Scientist: The target is a helix-turn-helix transcriptional regulator from Roseobacteraceae: MCRCTFAEMKEFAMQAKTYSIDEFCSVFGLSRSSYYRLRKAGAGPRVAKIGGRVVVPAAVADKWLAQRTEAST

The starting binder is this nanobody, numbered sequentially along its chain: QVQLVESGGGLVQAGGSLRLSCAASGYIDFLIPYGWYRQAPGKERELVAGILVYEPITYYADSVKGRFTISRDNAKNTVYLQMNSLKPEDTAVYYCAALDVDEGLKLYWGQGTQVTVSS

Structure prediction before any mutation:
């Protein structure tokens, strides 16, 4: 059976370190309500849909935090 | 907008070596898995090697294990494929691919670079 190139890369991506939304909030010191407020304002981390779940890849989370701390005075 | 550009292909005798490069530019922060694919004439495109950036996780097809090495230079946003002990059956167009893990999960491809291994 022929395997799609997209499916191969998606399956490989599933091995990347990710956070669930709860894990992201815990690690980054956010309440669930603060997270959703940031997301509604367009200021939350970008998310991926992998295996039917919404996750924040760890590399993405780290870059999100760096972008926000660079805006501090 | 993401662009992947391959280089380093060419003609080489069997037993020789080549190093392929895949330079990524544009909005690349969310490109997490990179892969090298190859396609020989009349055959389907096949995944040869893969790497997760920022993590020590790699993949190799059985046909290239021990001969090929995938690596990344984060400062240059470039993924490499070192190809050693090349065989005529390694002859193909080699493509760099990367998956943007942002919401859309979009797969990007380079233009391809020809590798020809002669006897």

The structures and binding effects we discuss may be plausible, but all are computed rather than measured.

What happens when the binder takes Ile57Thr, Leu105Phe and Leu107Ala?

Colleague: It is predicted to bind more weakly, so the starting sequence remains the working design. Ile57 in CDR2 rests against target Phe12 and Gln15. In CDR3, Leu105 contacts target Phe6, and Leu107 covers target Thr5, Phe6 and Met9. The variant has no reliable pose, but shrinking the side chains at 57 and 107 may strip away hydrophobic contact.

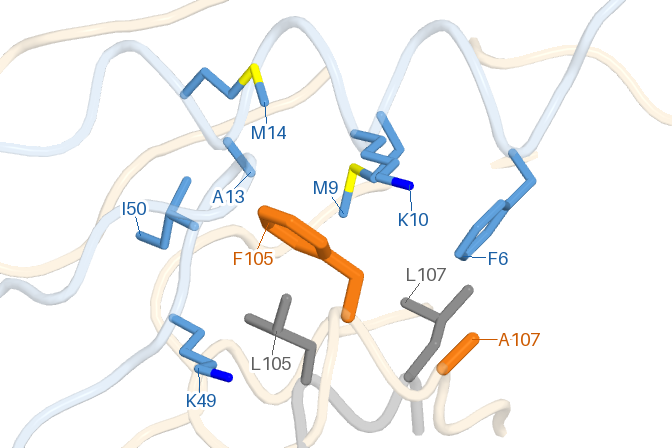
Leu105Phe and Leu107Ala near target Phe6 and Met9, with old side chains gray, new ones orange and target residues blue. Here and below, any dashes link polar atoms that lie close in one sampled model; the text counts only contacts that most of the models share.

Scientist: How about Gly35Arg, Tyr54Leu and Leu99Asp?

Colleague: Predicted binding is far weaker, and the binder's placement is uncertain. In the working design, Gly35 grazes target Met9, Tyr54 lies on target Ala59, and Leu99 sits against target Phe6, Met9 and Lys10. Putting charges beside the greasy Met9 could be costly.

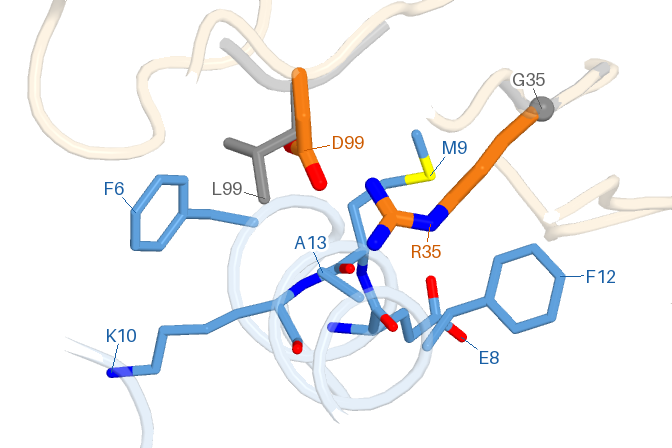
Leu99Asp and Gly35Arg, laid onto the earlier pose, near target Phe6 and Met9.

Scientist: What do Leu31Ile and Asp102Gly do?

Colleague: They are expected to enhance affinity, and this becomes the working design. Position 31 in CDR1 has no consistent target contact with either residue. In CDR3, Asp102 forms a salt bridge with target Arg46, whereas Gly102 only brushes target Val47 and Ala48. Losing a salt bridge doesn't explain a gain, though glycine may let the loop settle more comfortably.

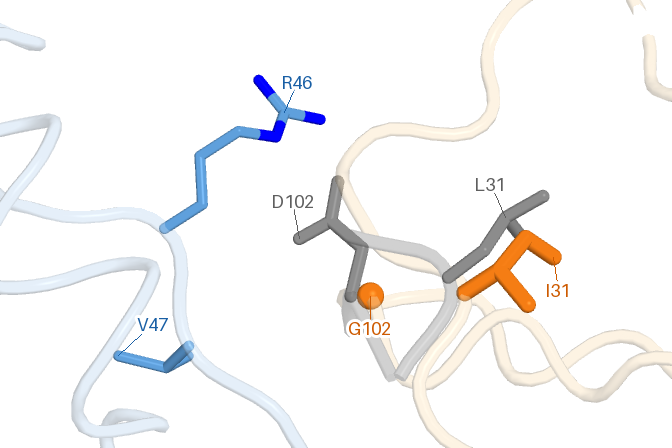
Asp102Gly and Leu31Ile, with target Arg46 and Val47.

Scientist: And Pro33Arg with Glu103Arg?

Colleague: By the model, that variant is much less likely to bind. Pro33 in CDR1 nestles against target Met9, Phe12 and Ala13, while Glu103 contacts target Val47 and shares a backbone hydrogen bond with it. Neither arginine can be placed with confidence, but a long, charged side chain seems ill suited to proline's nonpolar site.

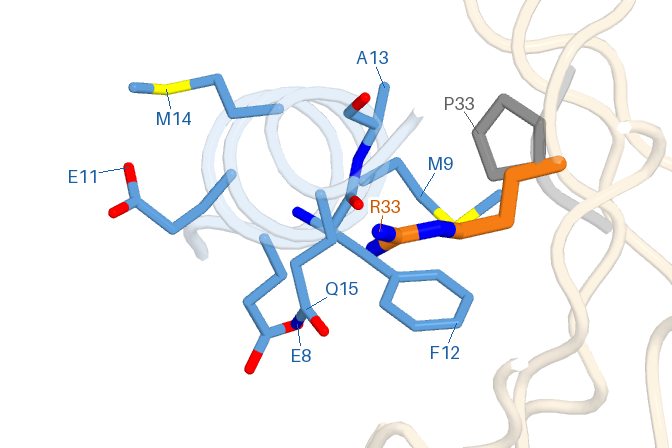
Pro33Arg, laid onto the earlier pose, near target Met9, Phe12 and Ala13.

Scientist: What about Phe30Gly, Tyr54Arg, Ala97Tyr and Val101Leu?

Colleague: Predicted binding is much stronger, and all four go into the working design. Arg54 in CDR2 keeps tyrosine's contact with target Ala59, reaches target Ala58 and forms a salt bridge with target Asp62. In CDR3, Tyr97 and Leu101 press on target Met9 and Ala13 respectively, which their smaller predecessors only skim.

Gly30 gives up most of phenylalanine's contact with target Arg46 and Val60, but binder Tyr27 now meets Arg46, and binder Asp29 gains a hydrogen bond to target Gln67. Binder Tyr37 shifts from target Thr5 to Met1. The new charge pair and fuller packing probably help, though no single mutation can take the credit.

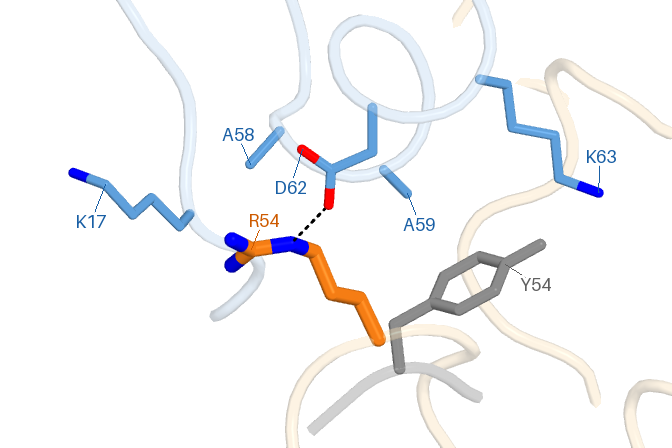
Tyr54Arg, with target Ala58, Ala59 and Asp62.

Scientist: How does a variant with Val53Asp, Ile57Lys and Glu103Ser fare?

Colleague: It is predicted to bind far more weakly, with no dependable pose. Ile57 leans on target Gln15, while Val53 and Glu103 make only glancing contact with target Ala59 and Val47. Replacing hydrophobic CDR2 residues with charged ones may disturb the loop or its fit.

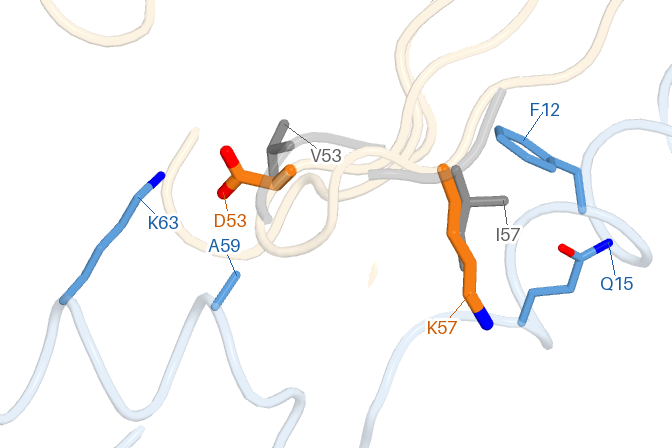
Ile57Lys and Val53Asp, with target Phe12, Gln15 and Ala59.

Scientist: Suppose we take Leu101Met and Leu107Asp.

Colleague: That is expected to reduce affinity. Met101 contacts target Ala13 just as leucine does. Leu107, however, covers target Met1, Phe6 and Met9, and Asp107 hardly reaches Phe6. The lost hydrophobic cover is the likelier cause, even though binder Tyr37 regains its hydrogen bond to the backbone of target Thr5.

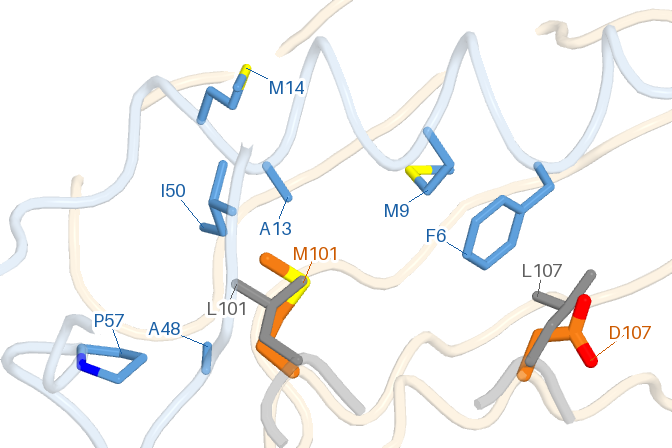
Leu101Met and Leu107Asp, with target Phe6, Met9 and Ala13.

Scientist: What follows from Ile32Gly, Tyr97Ala and Gly102Asp?

Colleague: Predicted binding is much weaker. Gly32 loses isoleucine's contact with target Pro57, and Ala97 keeps little of tyrosine's contact with target Met9. The pose shifts, and Asp102, in place of the lightly touching glycine, makes a backbone hydrogen bond to target Arg46 and a salt bridge with target Lys63. Binder Asp29 loses its own bridge to that lysine, so the new one looks like an exchange, with packing lost besides.

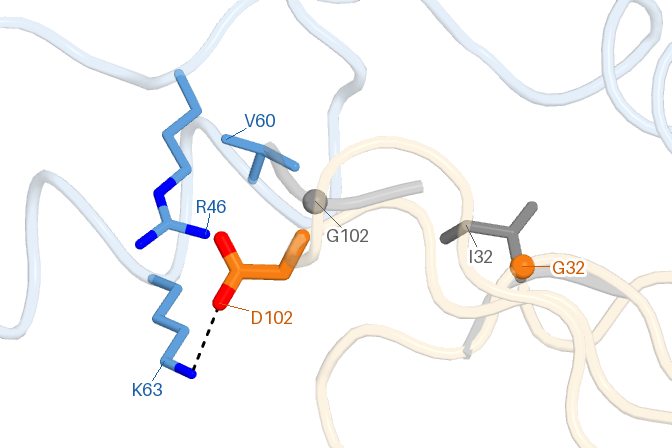
Gly102Asp and Ile32Gly, the old binder laid onto the new pose, with target Arg46, Val60 and Lys63.

Scientist: And Asp29Ala together with Leu101Tyr?

Colleague: The model makes this variant far less likely to bind and cannot settle its position. Asp29 in CDR1 pairs with target Lys63 and hydrogen-bonds to target Gln67, and alanine's methyl group can do neither. Tyrosine may also be too bulky for Leu101's place against target Ala13.

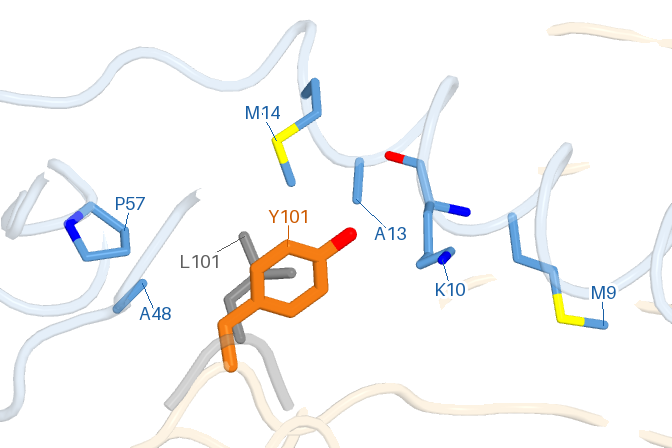
Leu101Tyr, laid onto the earlier pose, near target Ala13, Ala48 and Pro57.

Scientist: What comes of Leu52Ile, Tyr59Asp, Tyr97Phe and Gly102Ala?

Colleague: The variant is predicted to bind more weakly. Ile52 keeps leucine's contacts with target Phe12, Gln15 and Ala16 and adds Ala13. Phe97 still meets target Met9, and Ala102 rests more fully on target Arg46 than glycine does. Asp59 stays against target Phe12, but a carboxylate is probably a poorer partner for that ring than tyrosine. Binder Asp29 also loses its bridge to target Lys63, which may contribute.

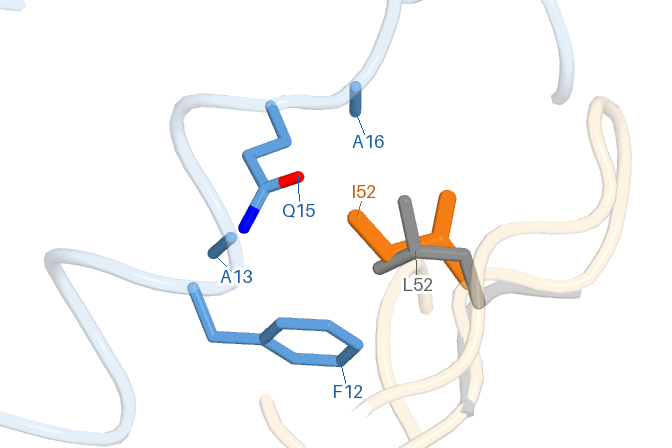
Leu52Ile, with target Phe12, Ala13, Gln15 and Ala16.

Scientist: How about Arg54Leu, Thr58Asp, Leu99Phe and Leu105Ile?

Colleague: They are expected to reduce affinity sharply, and the pose is unresolved. Leucine cannot reproduce Arg54's salt bridge with target Asp62. Thr58 only skims target Phe12. Leu99 lies against target Phe6 and Lys10, and Leu105 against that same lysine, so reshaping them might spoil the fit too.

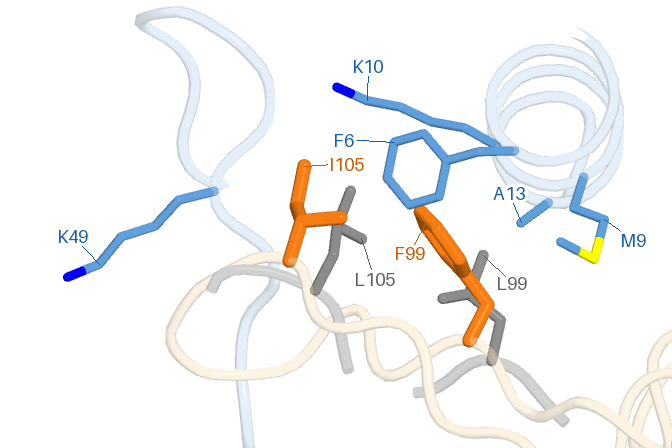
Leu99Phe and Leu105Ile, with target Phe6, Met9 and Lys10.

Scientist: What about Asp29Ser and Gly50Trp?

Colleague: Predicted binding is far weaker, without a trustworthy pose. Serine can hydrogen-bond, but it is shorter than Asp29 and has no charge to offer target Lys63. Gly50 in CDR2 lies just within reach of target Phe12, where there may be no room for tryptophan.

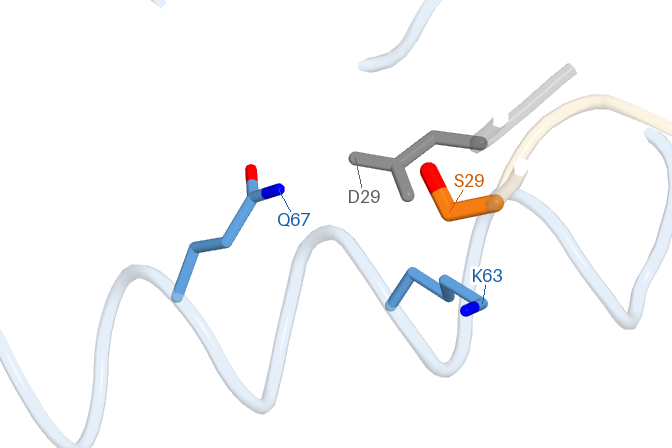
Asp29Ser, laid onto the earlier pose, with target Lys63 and Gln67.

Scientist: And if the mutations are Tyr27Gln and Leu52Phe?

Colleague: The binder is predicted to bind much more weakly. Gln27 in CDR1 loses tyrosine's contact with target Arg46. Phe52 keeps leucine's partners and adds target Ala13, but binder Ile57 comes away from target Gln15. The larger ring may crowd CDR2, although these modest contact changes don't fully explain so large a drop.

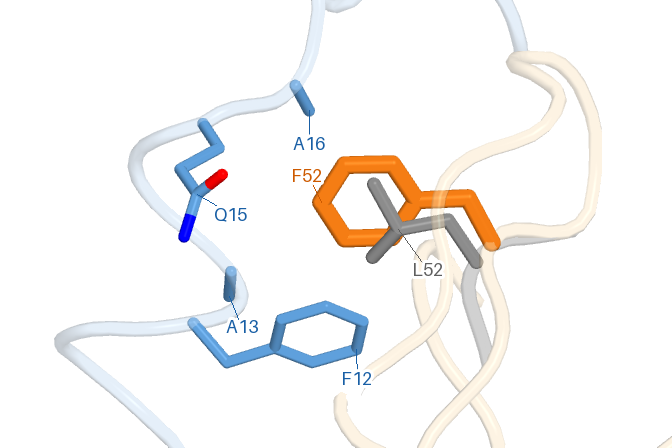
Leu52Phe, with target Phe12, Ala13, Gln15 and Ala16.

Scientist: What do Ile31Leu and Tyr97Ala give?

Colleague: Weaker predicted binding. Position 31 again stays clear of the target, and Ala97 largely lets go of target Met9. Nearby contacts reshuffle: binder Pro33 gains target Met9 as binder Leu47 loses it, and binder Tyr37 trades target Met1 for Thr5. Alanine may leave a gap, but an indirect effect of position 31 on CDR1 is also possible.

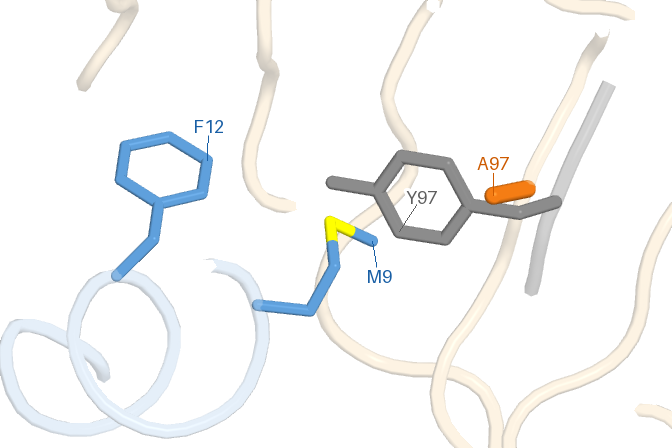
Tyr97Ala, with target Met9 and Phe12.

Scientist: Now consider Tyr27Thr, Asp29Asn, Gly30Phe and Glu55Tyr.

Colleague: That variant is much less likely to bind, by the model, and its orientation is unclear. Tyr27 rests on target Arg46, and Gly30 grazes target Arg46 and Val60. Glu55 contacts target Ala16 and Lys17 and hydrogen-bonds to the lysine's backbone. All that is put at risk, and neutral asparagine cannot keep Asp29's salt bridge with target Lys63.

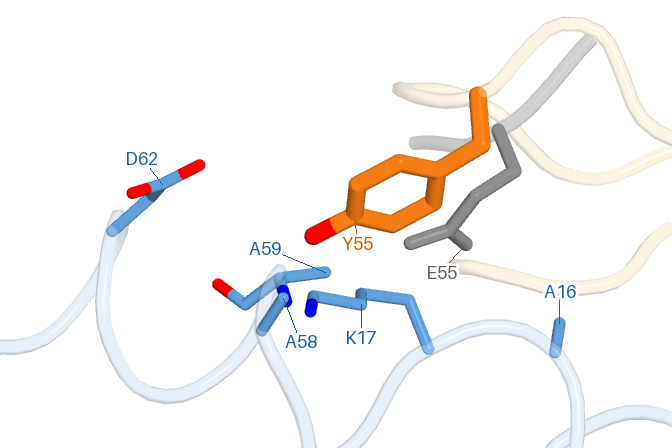
Glu55Tyr, with target Ala16 and Lys17.

Scientist: What happens with Pro33Thr, Gly50Trp and Arg54Asn?

Colleague: Affinity is expected to fall steeply, and no clear pose emerges. Threonine brings a hydroxyl to Pro33's nonpolar site on target Phe12 and Ala13, tryptophan may again crowd Phe12, and asparagine lacks Arg54's reach and charge for target Asp62. Any of these could be responsible.

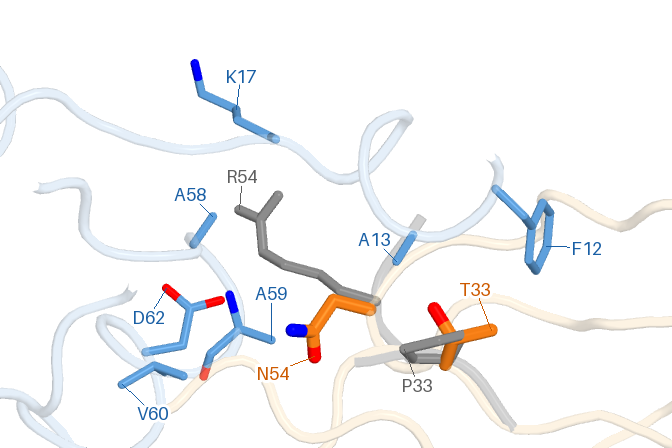
Arg54Asn and Pro33Thr, laid onto the earlier pose, with target Phe12, Ala13 and Asp62.

Scientist: And Pro33Arg, Tyr97Ile and Leu101Tyr?

Colleague: Predicted binding is much weaker, with the placement in doubt. Pro33 and Leu101 both sit against target Ala13, and Tyr97 against target Met9. Arg33 and Tyr101 each appear in an earlier variant that fares poorly, suggesting limited room around Ala13, though neither is seen alone.

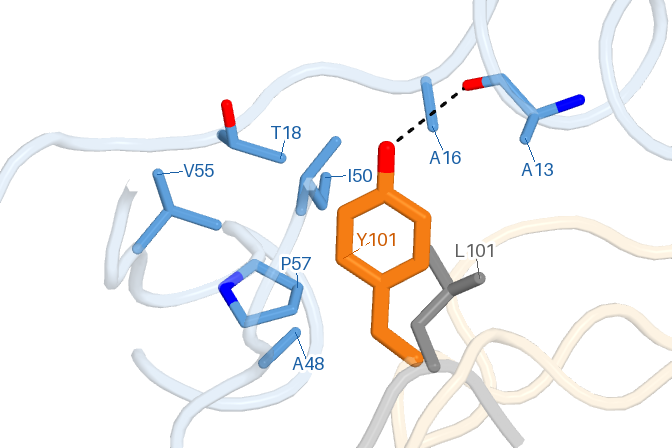
Leu101Tyr, with target Ala13, Ala48 and Pro57.

Scientist: How do Asp29Glu, Ile32Val, Leu99Arg and Gly102Arg turn out?

Colleague: The variant is predicted to bind far more weakly and has no well-defined pose. Glu29 keeps the charge that pairs with target Lys63 but lengthens the side chain, while Val32 trims the residue lying on target Pro57. Arginines replace Leu99, beside target Phe6 and Lys10, and Gly102, near target Arg46, so repulsion between positive charges is a reasonable suspect.

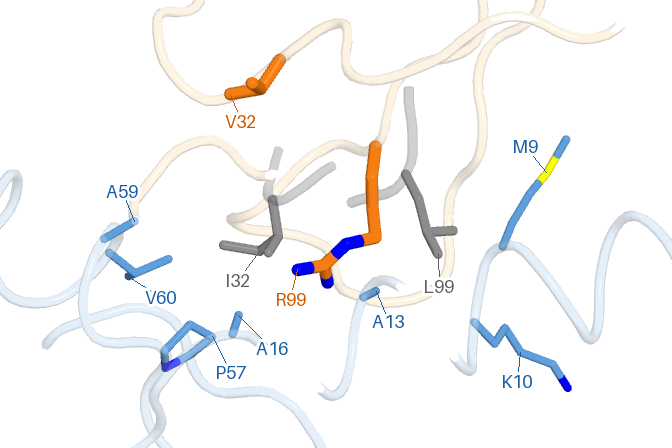
Leu99Arg and Ile32Val, laid onto the earlier pose, with target Met9, Lys10 and Pro57.

Scientist: What about Tyr27Asp, Tyr97Thr and Asp100Val?

Colleague: This variant is predicted to bind more tightly and becomes the working design. Asp27 turns tyrosine's packing against target Arg46 into a salt bridge. Asp100 gives up its own bridge to that arginine, and Val100 has no lasting target contact. Thr97 only brushes target Met9, so tyrosine's fuller contact there appears dispensable. Binder Pro33 regains target Met9, and binder Tyr37 returns to target Thr5, but both shifts also occur in variants that fare worse. Target Arg46 may simply be better approached from CDR1 than from CDR3.

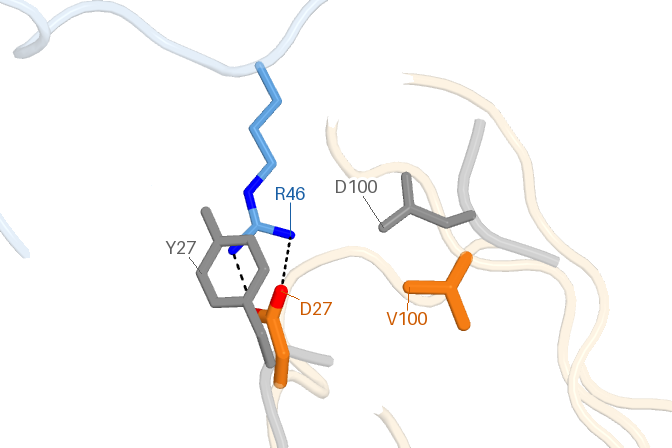
Tyr27Asp and Asp100Val, with target Arg46.

Scientist: Which design is best overall?

Colleague: That last one, with a confidently modelled interface and far stronger predicted binding than the start. It carries Tyr27Asp, Phe30Gly, Leu31Ile, Tyr54Arg, Ala97Thr, Asp100Val, Val101Leu and Asp102Gly: QVQLVESGGGLVQAGGSLRLSCAASGDIDGIIPYGWYRQAPGKERELVAGILVREPITYYADSVKGRFTISRDNAKNTVYLQMNSLKPEDTAVYYCTALVLGEGLKLYWGQGTQVTVSS

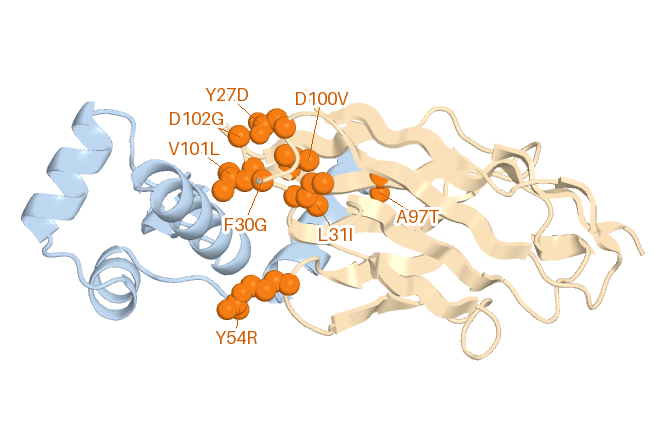
The final complex, with the target pale blue, the binder pale orange and side chains that differ from the start as orange spheres.

Scientist: So what does this target want from a binder?

Colleague: The predictions favor a fitted hydrophobic surface along the target's Thr5 to Ala16 stretch. Binder Leu99, Leu105 and Leu107 cover target Phe6, while Pro33, Leu52 and Tyr59 surround target Phe12, with Ile57 on target Gln15. In the framework, Tyr37 hydrogen-bonds to target Glu8 and the Thr5 backbone, and Trp109 rests on that threonine. Binder Ile32 and Leu101 meet target Pro57, and Leu101 also contacts target Arg46 through Ala48.

Around that surface, they favor complementary polar groups: binder Asp27 for target Arg46, Asp29 for target Lys63 and Gln67, Arg54 for target Asp62, and Glu55 for the target Lys17 backbone. Glycine is retained at binder positions 30 and 102.

They disfavor charges on the hydrophobic patch, bulkier residues at binder positions 33, 50 and 52, tyrosine at 101, and replacing Asp29 or Arg54. Since the mutations all come in groups, each of these preferences is an inference.